Researcher: The target is an archaeal zinc finger ZPR1-type domain-containing protein.

Target sequence: MDEQDINIPCPICQQEGKLRMVAHVDEIPYFGEHTQVTVMCHACGWRQTDFIPAEGRKAGAWSLRIDDVKKLRSRVVRSSSCTVRIPELELEVMPGTNSTGYVSNIEGVLNRFIDIINMVRRDVVRDLSSPDAEQEELMQSLQTLDGLLHSIENAGNSTEFTVDFLDPNGHSMILDEDADERELTAEELEELPIGPDPAVFSSDDVAN

Starting nanobody, numbered sequentially: EVQLVESGGGLVQAGGSLRLSCVASGINADLYFVAWYRQPPGNERDWVATIVGGSTAYADSVKGRFTVSRDNAKNTLYLQMNSLEPEDTATYYCWDVVPDIWGQGTLVTVSS

The two are predicted to dock like this:
Amino acid sequence: MDEQDINIPCPICQQEGKLRMVAHVDEIPYFGEHTQVTVMCHACGWRQTDFIPAEGRKAGAWSLRIDDVKKLRSRVVRSSSCTVRIPELELEVMPGTNSTGYVSNIEGVLNRFIDIINMVRRDVVRDLSSPDAEQEELMQSLQTLDGLLHSIENAGNSTEFTVDFLDPNGHSMILDEDADERELTAEELEELPIGPDPAVFSSDDVAN
Amino acid sequence: EVQLVESGGGLVQAGGSLRLSCVASGINADLYFVAWYRQPPGNERDWVATIVGGSTAYADSVKGRFTVSRDNAKNTLYLQMNSLEPEDTATYYCWDVVPDIWGQGTLVTVSS
């Protein structure tokens, strides 16, 4: 296991001399040889893991229709640069400061959406108790969020939808014989967070 | 073996802009964890900006003026430098941290 101190300030807390990188090459069953890289900040606790395939990859997309509960067990590698979408539900999770790579299955991917939806749901419920609240709009939002939870919780059973991985680094994969792989278009690359010509990056400089 | 080649340096007046490029080539070339550094004349290399996965960070001296980006189809890292100041004069290097490979550098000179 190769470990080294990296003299780059932490992307989160900006402290110097606190980053450590651990990298090793390993075989991920069915996905092939990868370099697993973990970057850790010992000052603020920031941590990011990713899996870099041994062979170079172009920006790519993977798609799988979840039409059977067996699809929930299909294995995935999701990189920290991957946008995950469920187009039928108009949901997406974009990469961000706390985004990390993982090896999991479709169920794990869906559970992350459930966690996010539940966080938003708690905020809507809290706002409904405010005297200044827009009650009708908040109640409609709550009904929408509950509908999304129902759809995801019954995936492959009474509901079905598509899971898309869109990865400008090409490090993500869905392992299923029904999964479709394609290259990202130039238009898609322009719309994703790490694109060829960003006028404004998502960073601390847009915070109020 | 991975090779990095920077380009786009040159002479520019204060207040001007330049776009630097760093092209990665070779088997297993990948720009996952990359950084821009600069070395002012007679000084040590200073950190400028980083991309690691989906995260970016900038030195305080360049925030709001410099933007790092990546074009994975061309395997190219960019540094867009706006509102240049004479203190930005340096040789700029890209560094691919995982394979620990540096480019040869490209000179940027900002005149007053």

Modeller: All structures and outcomes here come from a prediction model, not from experiments.

Researcher: What do Gly54Arg and Ala57Asp in the binder's CDR2 do?

Modeller: Predicted affinity decreases. Gly54 grazes target Ser80 and Ile194, while Ala57 rests on target Pro11. The mutant has no reliable pose, but arginine may be too bulky, or aspartate too polar beside proline. We keep the starting design.

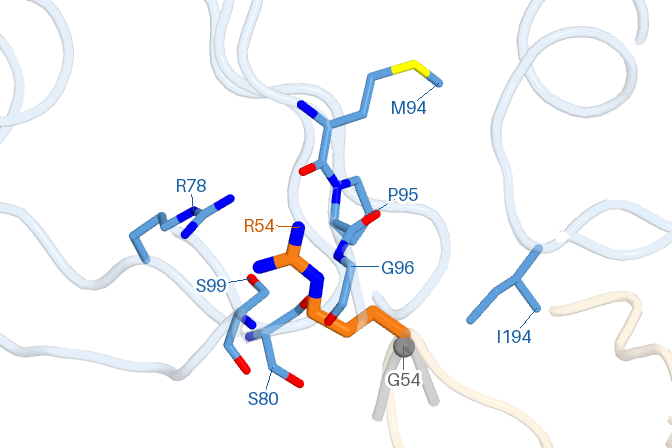
Gly54Arg overlaid on the earlier pose, with the old side chain gray, the new orange, and target residues, including Ser80 and Ile194, blue. Only one of the repeated predictions is pictured each time, with dashes for its possible hydrogen bonds; a bond that most other predictions lack is treated as absent in the text.

Researcher: And Tyr32Gly in CDR1, with Gly54Thr?

Modeller: This mutant is predicted to bind worse. Tyr32 lies against target Val37, Asp50, Ile52 and His171, and hydrogen-bonds to target Gln48 and Asp50. Glycine offers no side chain to do this, a plausible cost, though the new pose is uncertain.

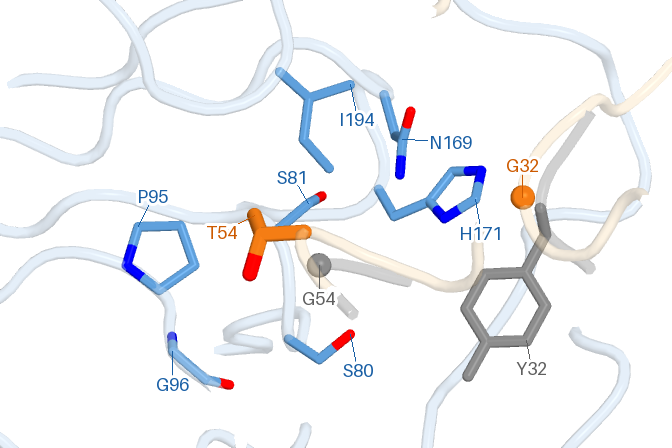
Tyr32Gly and Gly54Thr overlaid on the earlier pose, with target Ser80, His171 and Ile194.

Researcher: How about Val52Leu and Thr56Lys in CDR2?

Modeller: The pair is predicted to strengthen binding and becomes the best design so far. Val52 touches target Trp46 and makes a backbone hydrogen bond to target Gln48; leucine instead reaches target Val39, perhaps a better hydrophobic fit. Thr56 only brushes target Pro11, and lysine finds no lasting partner. Neither substitution can be credited alone.

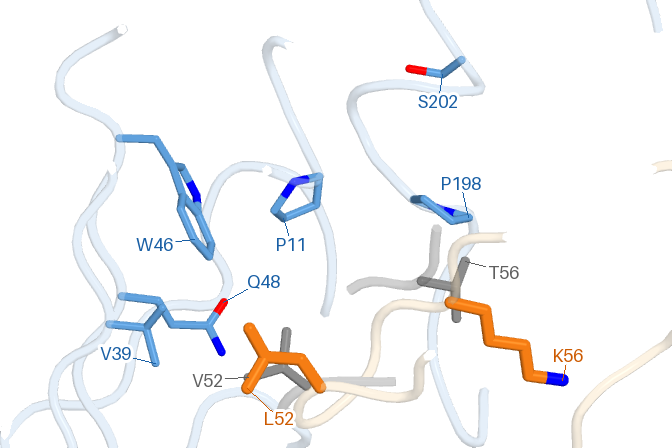
Val52Leu and Thr56Lys with target Pro11, Val39, Trp46 and Gln48.

Researcher: On that design, what about Tyr32Gly with Gly54Glu?

Modeller: It is far less likely to bind, by the model, and cannot be placed reliably. The tyrosine's ring and hydroxyl are gone again, and glutamate may crowd target Ser80, Gly195 and Pro196, which Gly54 skims.

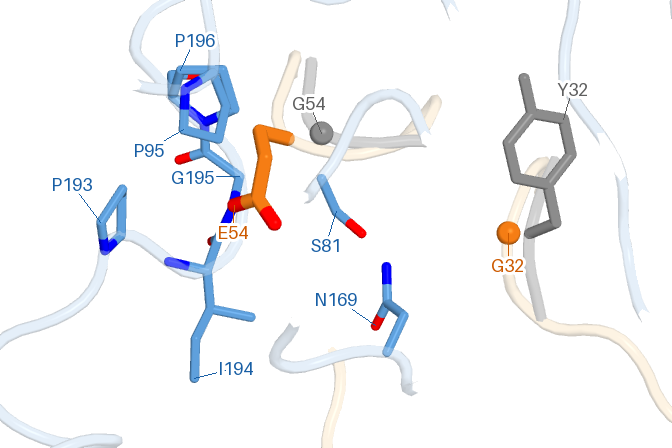
Tyr32Gly and Gly54Glu overlaid on the earlier pose, with target Ser81, Gly195 and Pro196.

Researcher: Suppose we combine Ala35Leu in CDR1 with Gly54Tyr.

Modeller: Predicted affinity decreases sharply. Ala35 sits just within reach of target Ile8, and Gly54 near target Ser80. Both sites may lack room for larger residues, though no dependable pose shows this.

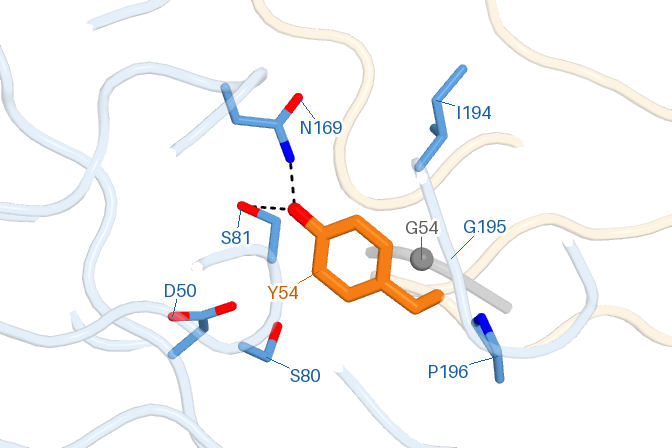
Gly54Tyr with target Ser80, Gly195 and Pro196.

Researcher: What happens with Tyr32Arg, plus Asp100Ala in CDR3?

Modeller: The mutant is inferior by the score, and its placement is unclear. Arginine could in principle pair with target Asp50, but may replace the ring poorly against target Val37 and Ile52. Asp100 has only marginal contact to lose, with target Gln4.

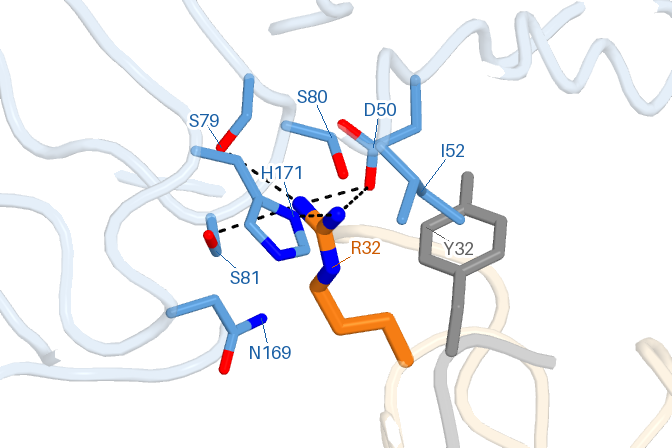
Tyr32Arg with target Asp50, Ile52 and His171.

Researcher: And Val97Tyr with Val98Ile, both in CDR3?

Modeller: They are predicted to weaken binding greatly. Val97 meets target Met21, and Val98 meets target Val37. These hydrophobic contacts may not accommodate the added bulk, but no convincing pose emerges.

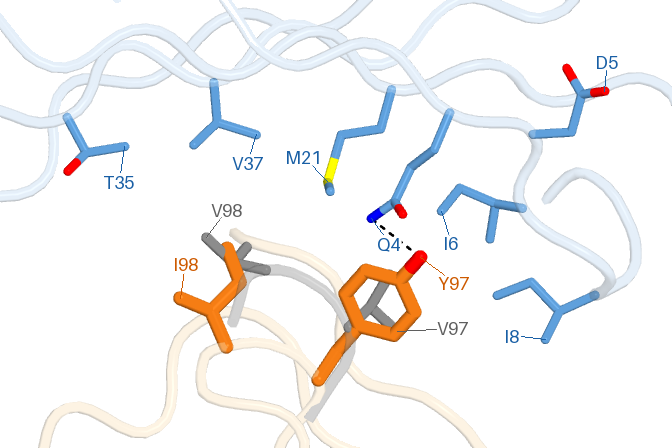
Val97Tyr and Val98Ile with target Ile6, Met21 and Val37.

Researcher: How does Tyr32Ala with Val97Leu fare?

Modeller: It is predicted to bind worse, with no settled pose. Alanine cannot reproduce the tyrosine's packing or hydrogen bonds, which may obscure whether leucine suits target Met21.

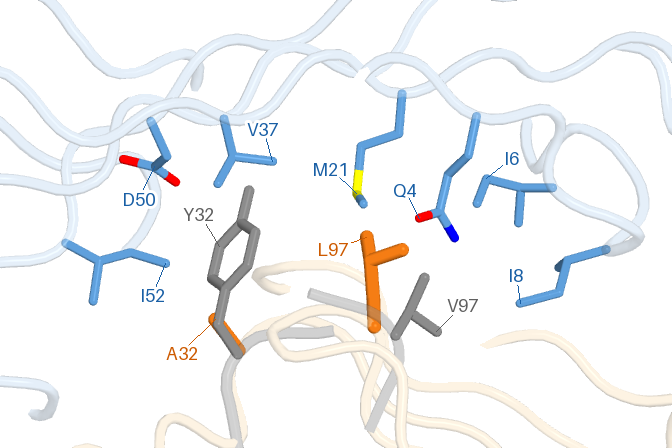
Tyr32Ala and Val97Leu overlaid on the earlier pose, with target Met21, Asp50 and Ile52.

Researcher: What about Tyr32Phe and Phe33Tyr in CDR1?

Modeller: Predicted affinity increases greatly, making this the best design so far. Tyr33 takes over Tyr32's hydrogen bonds to target Gln48 and Asp50. It keeps Phe33's contact with target Val39, and trades target Ile8 and Met21 for Val37 and Asp50. Phe32 nestles against target Asp50, Ile52, Ser81, Asn169 and His171, and binder Asn28 gains target Ala54. Moving the hydroxyl seems to let both rings sit better.

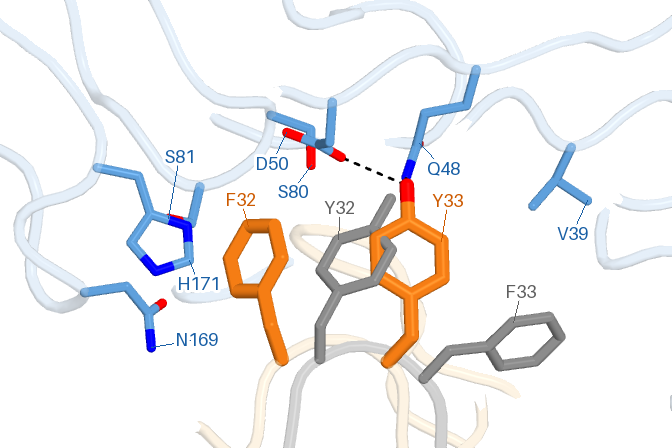
Tyr32Phe and Phe33Tyr with target Gln48, Asp50 and His171.

Researcher: From there, what do Phe32Arg and Ser55Gln in CDR2 give?

Modeller: The mutant is less likely to bind, by the model. Arg32 forms a salt bridge with target Asp50 and hydrogen bonds to target Ser79 and His171, but gives up target Ile52. Gln55 reaches target Pro11 and Trp46, where serine has only glancing contacts. CDR2 gains elsewhere too, yet binder Asp30 loses its bond to target His171, and Tyr33 leaves target Val37. The new polar bonds apparently fail to repay the disruption to CDR1.

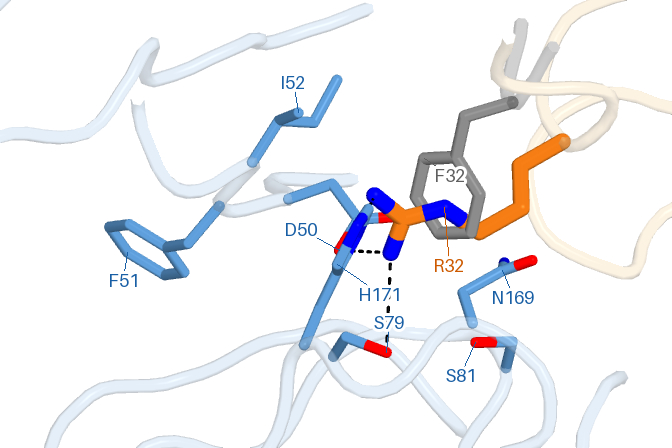
Phe32Arg with target Asp50, Ile52, Ser79 and His171.

Researcher: And Thr50Pro with Tyr58Leu in CDR2?

Modeller: That is far inferior by the score, with no trustworthy pose. Thr50 leans on target Ile8, and proline may distort the backbone there. Tyr58 has no consistent target contact, so contacts say little about its role.

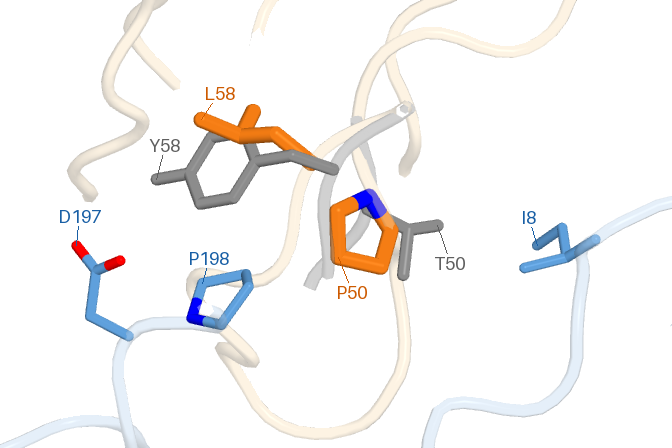
Thr50Pro and Tyr58Leu overlaid on the earlier pose, with target Ile8 and Asp197.

Researcher: What if we make Phe32Leu and Tyr33His?

Modeller: It is predicted to bind much worse, and its pose is unresolved. Leucine lacks phenylalanine's flat face for target Ile52 and His171, while histidine may be too short to copy tyrosine's bonds to target Gln48 and Asp50.

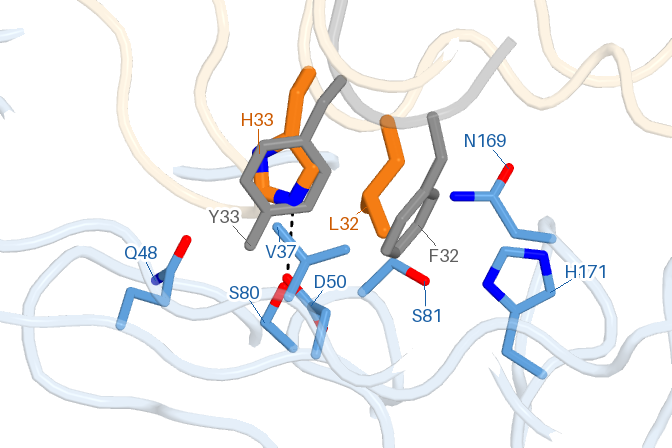
Phe32Leu and Tyr33His with target Gln48, Asp50 and His171.

Researcher: How about Phe32Ser with Val97His?

Modeller: Predicted affinity decreases steeply. Serine removes the ring, and histidine brings polarity to where Val97 contacts the hydrophobic target Ile6 and Met21. Either could explain the absence of a reliable pose.

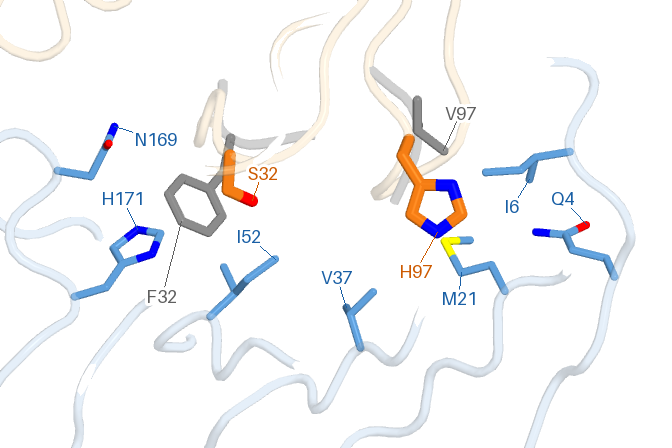
Phe32Ser and Val97His overlaid on the earlier pose, with target Ile6, Met21 and Ile52.

Researcher: And Tyr33Arg with Lys56Phe?

Modeller: These are predicted to weaken binding severely, leaving the placement uncertain. Arginine complements target Asp50 in charge, but probably suits target Val37 and Val39 less than tyrosine does. Lys56, which now touches target Ile194, is also replaced, so the cause is ambiguous.

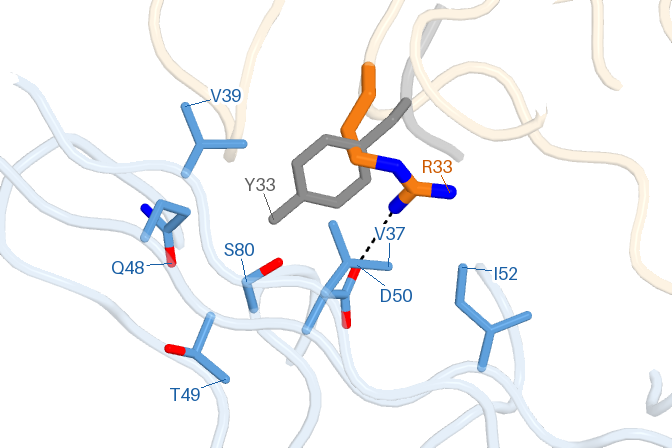
Tyr33Arg with target Val37, Val39, Gln48 and Asp50.

Researcher: What do Ser55Val and Val97Ile do?

Modeller: The mutant is superior by the score and becomes the best design so far. Val55 settles on target Pro11 and Thr97, firming up serine's faint contact. Binder Ile97 retains target Ile6 and Met21 and adds a backbone hydrogen bond to target Gln4. Binder Tyr33 and Val98 also reach that methionine, though Asn28 loses target Ala54. Modest hydrophobic additions seem to tighten the fit, with the credit undivided.

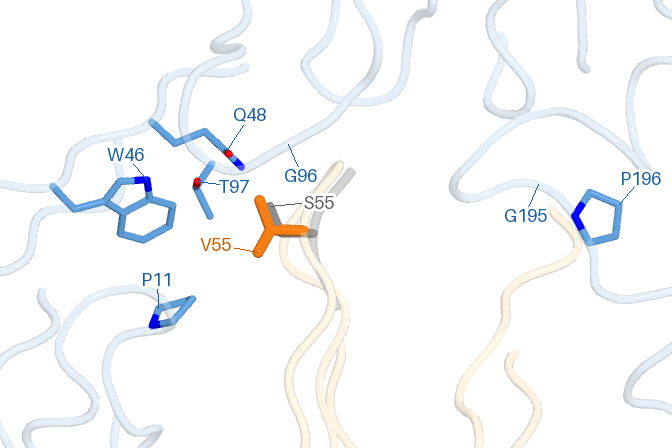
Ser55Val with target Pro11, Trp46 and Thr97.

Researcher: On that design, what about Gly53Asp in CDR2 and Trp95Tyr in CDR3?

Modeller: Predicted affinity decreases greatly, and the pose shifts. Gly53 only skirts target Asp50; aspartate presses a like charge against it, probably unfavorably despite new hydrogen bonds to target Ser80, Asn169 and His171. Tyr95 loses tryptophan's hold on target Ile6 and Ile8. Binder Leu52 picks up Ile8, but Asp30 and Phe32 both lose contacts.

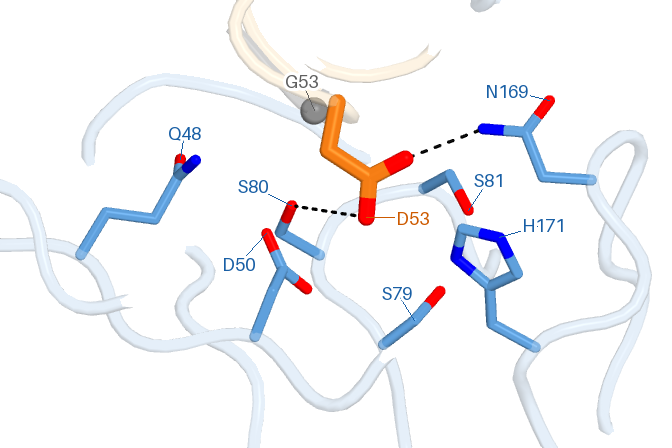
Gly53Asp with target Asp50, Ser80, Asn169 and His171.

Researcher: And Val55Glu with Val98Phe?

Modeller: It is predicted to bind worse. Glu55 keeps target Pro11, adds target Gly96 and hydrogen-bonds to the backbone of target Thr97. Phe98 leaves valine's partners, target Met21 and Val37, for target Ala23 and Thr35. Losing that packing, or partly burying a charge, may outweigh the new bond.

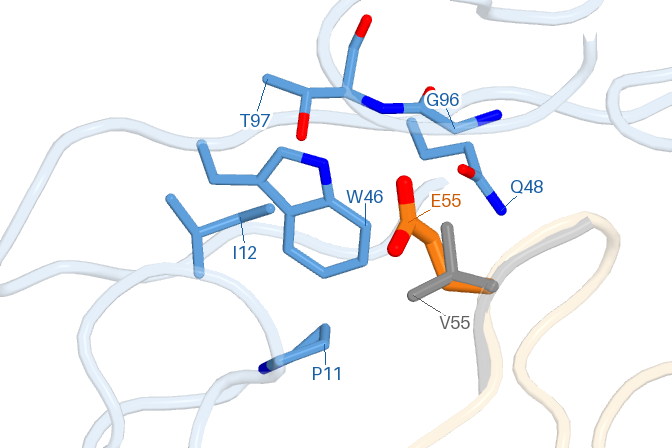
Val55Glu with target Pro11, Gly96 and Thr97.

Researcher: Which design is best overall?

Modeller: The one carrying Tyr32Phe, Phe33Tyr, Val52Leu, Ser55Val, Thr56Lys and Val97Ile. It is predicted to bind far better than the start, with a confidently modelled interface.

Its sequence: EVQLVESGGGLVQAGGSLRLSCVASGINADLFYVAWYRQPPGNERDWVATILGGVKAYADSVKGRFTVSRDNAKNTLYLQMNSLEPEDTATYYCWDIVPDIWGQGTLVTVSS

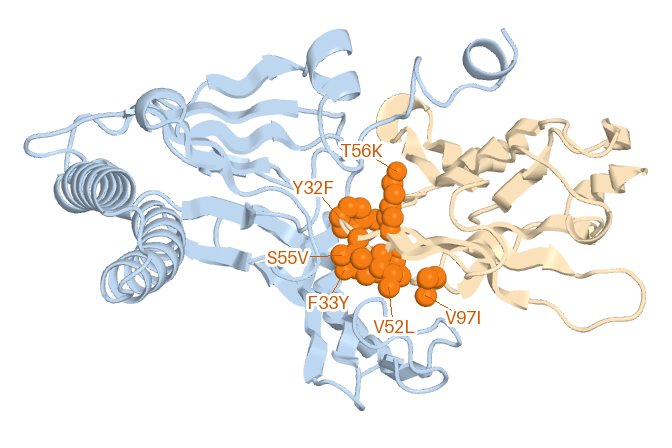
The final complex, with the target pale blue, the binder pale orange and side chains that differ from the start as orange spheres.

Researcher: What does this target want from a binder?

Modeller: The predictions favor two aromatic rings in CDR1: Phe32 against target Ile52 and His171, and Tyr33 over target Val37 and Val39, hydrogen-bonding to target Gln48 and Asp50. They favor hydrophobic cover for target Ile6, Ile8 and Met21, supplied by binder Trp47, Trp95, Ile97 and Val98, and a compact Val55 on target Pro11. Hydrogen bonds from binder Asp30, Tyr37 and Arg70 to target His171, Asn7 and Asn169, respectively, complete the fit.

Since substitutions come in pairs, single-position lessons are tentative. Still, the predictions favor keeping glycine at binder positions 53 and 54, and avoiding non-aromatic residues at 32, rings at 97 and 98, and negative charge beside target Asp50.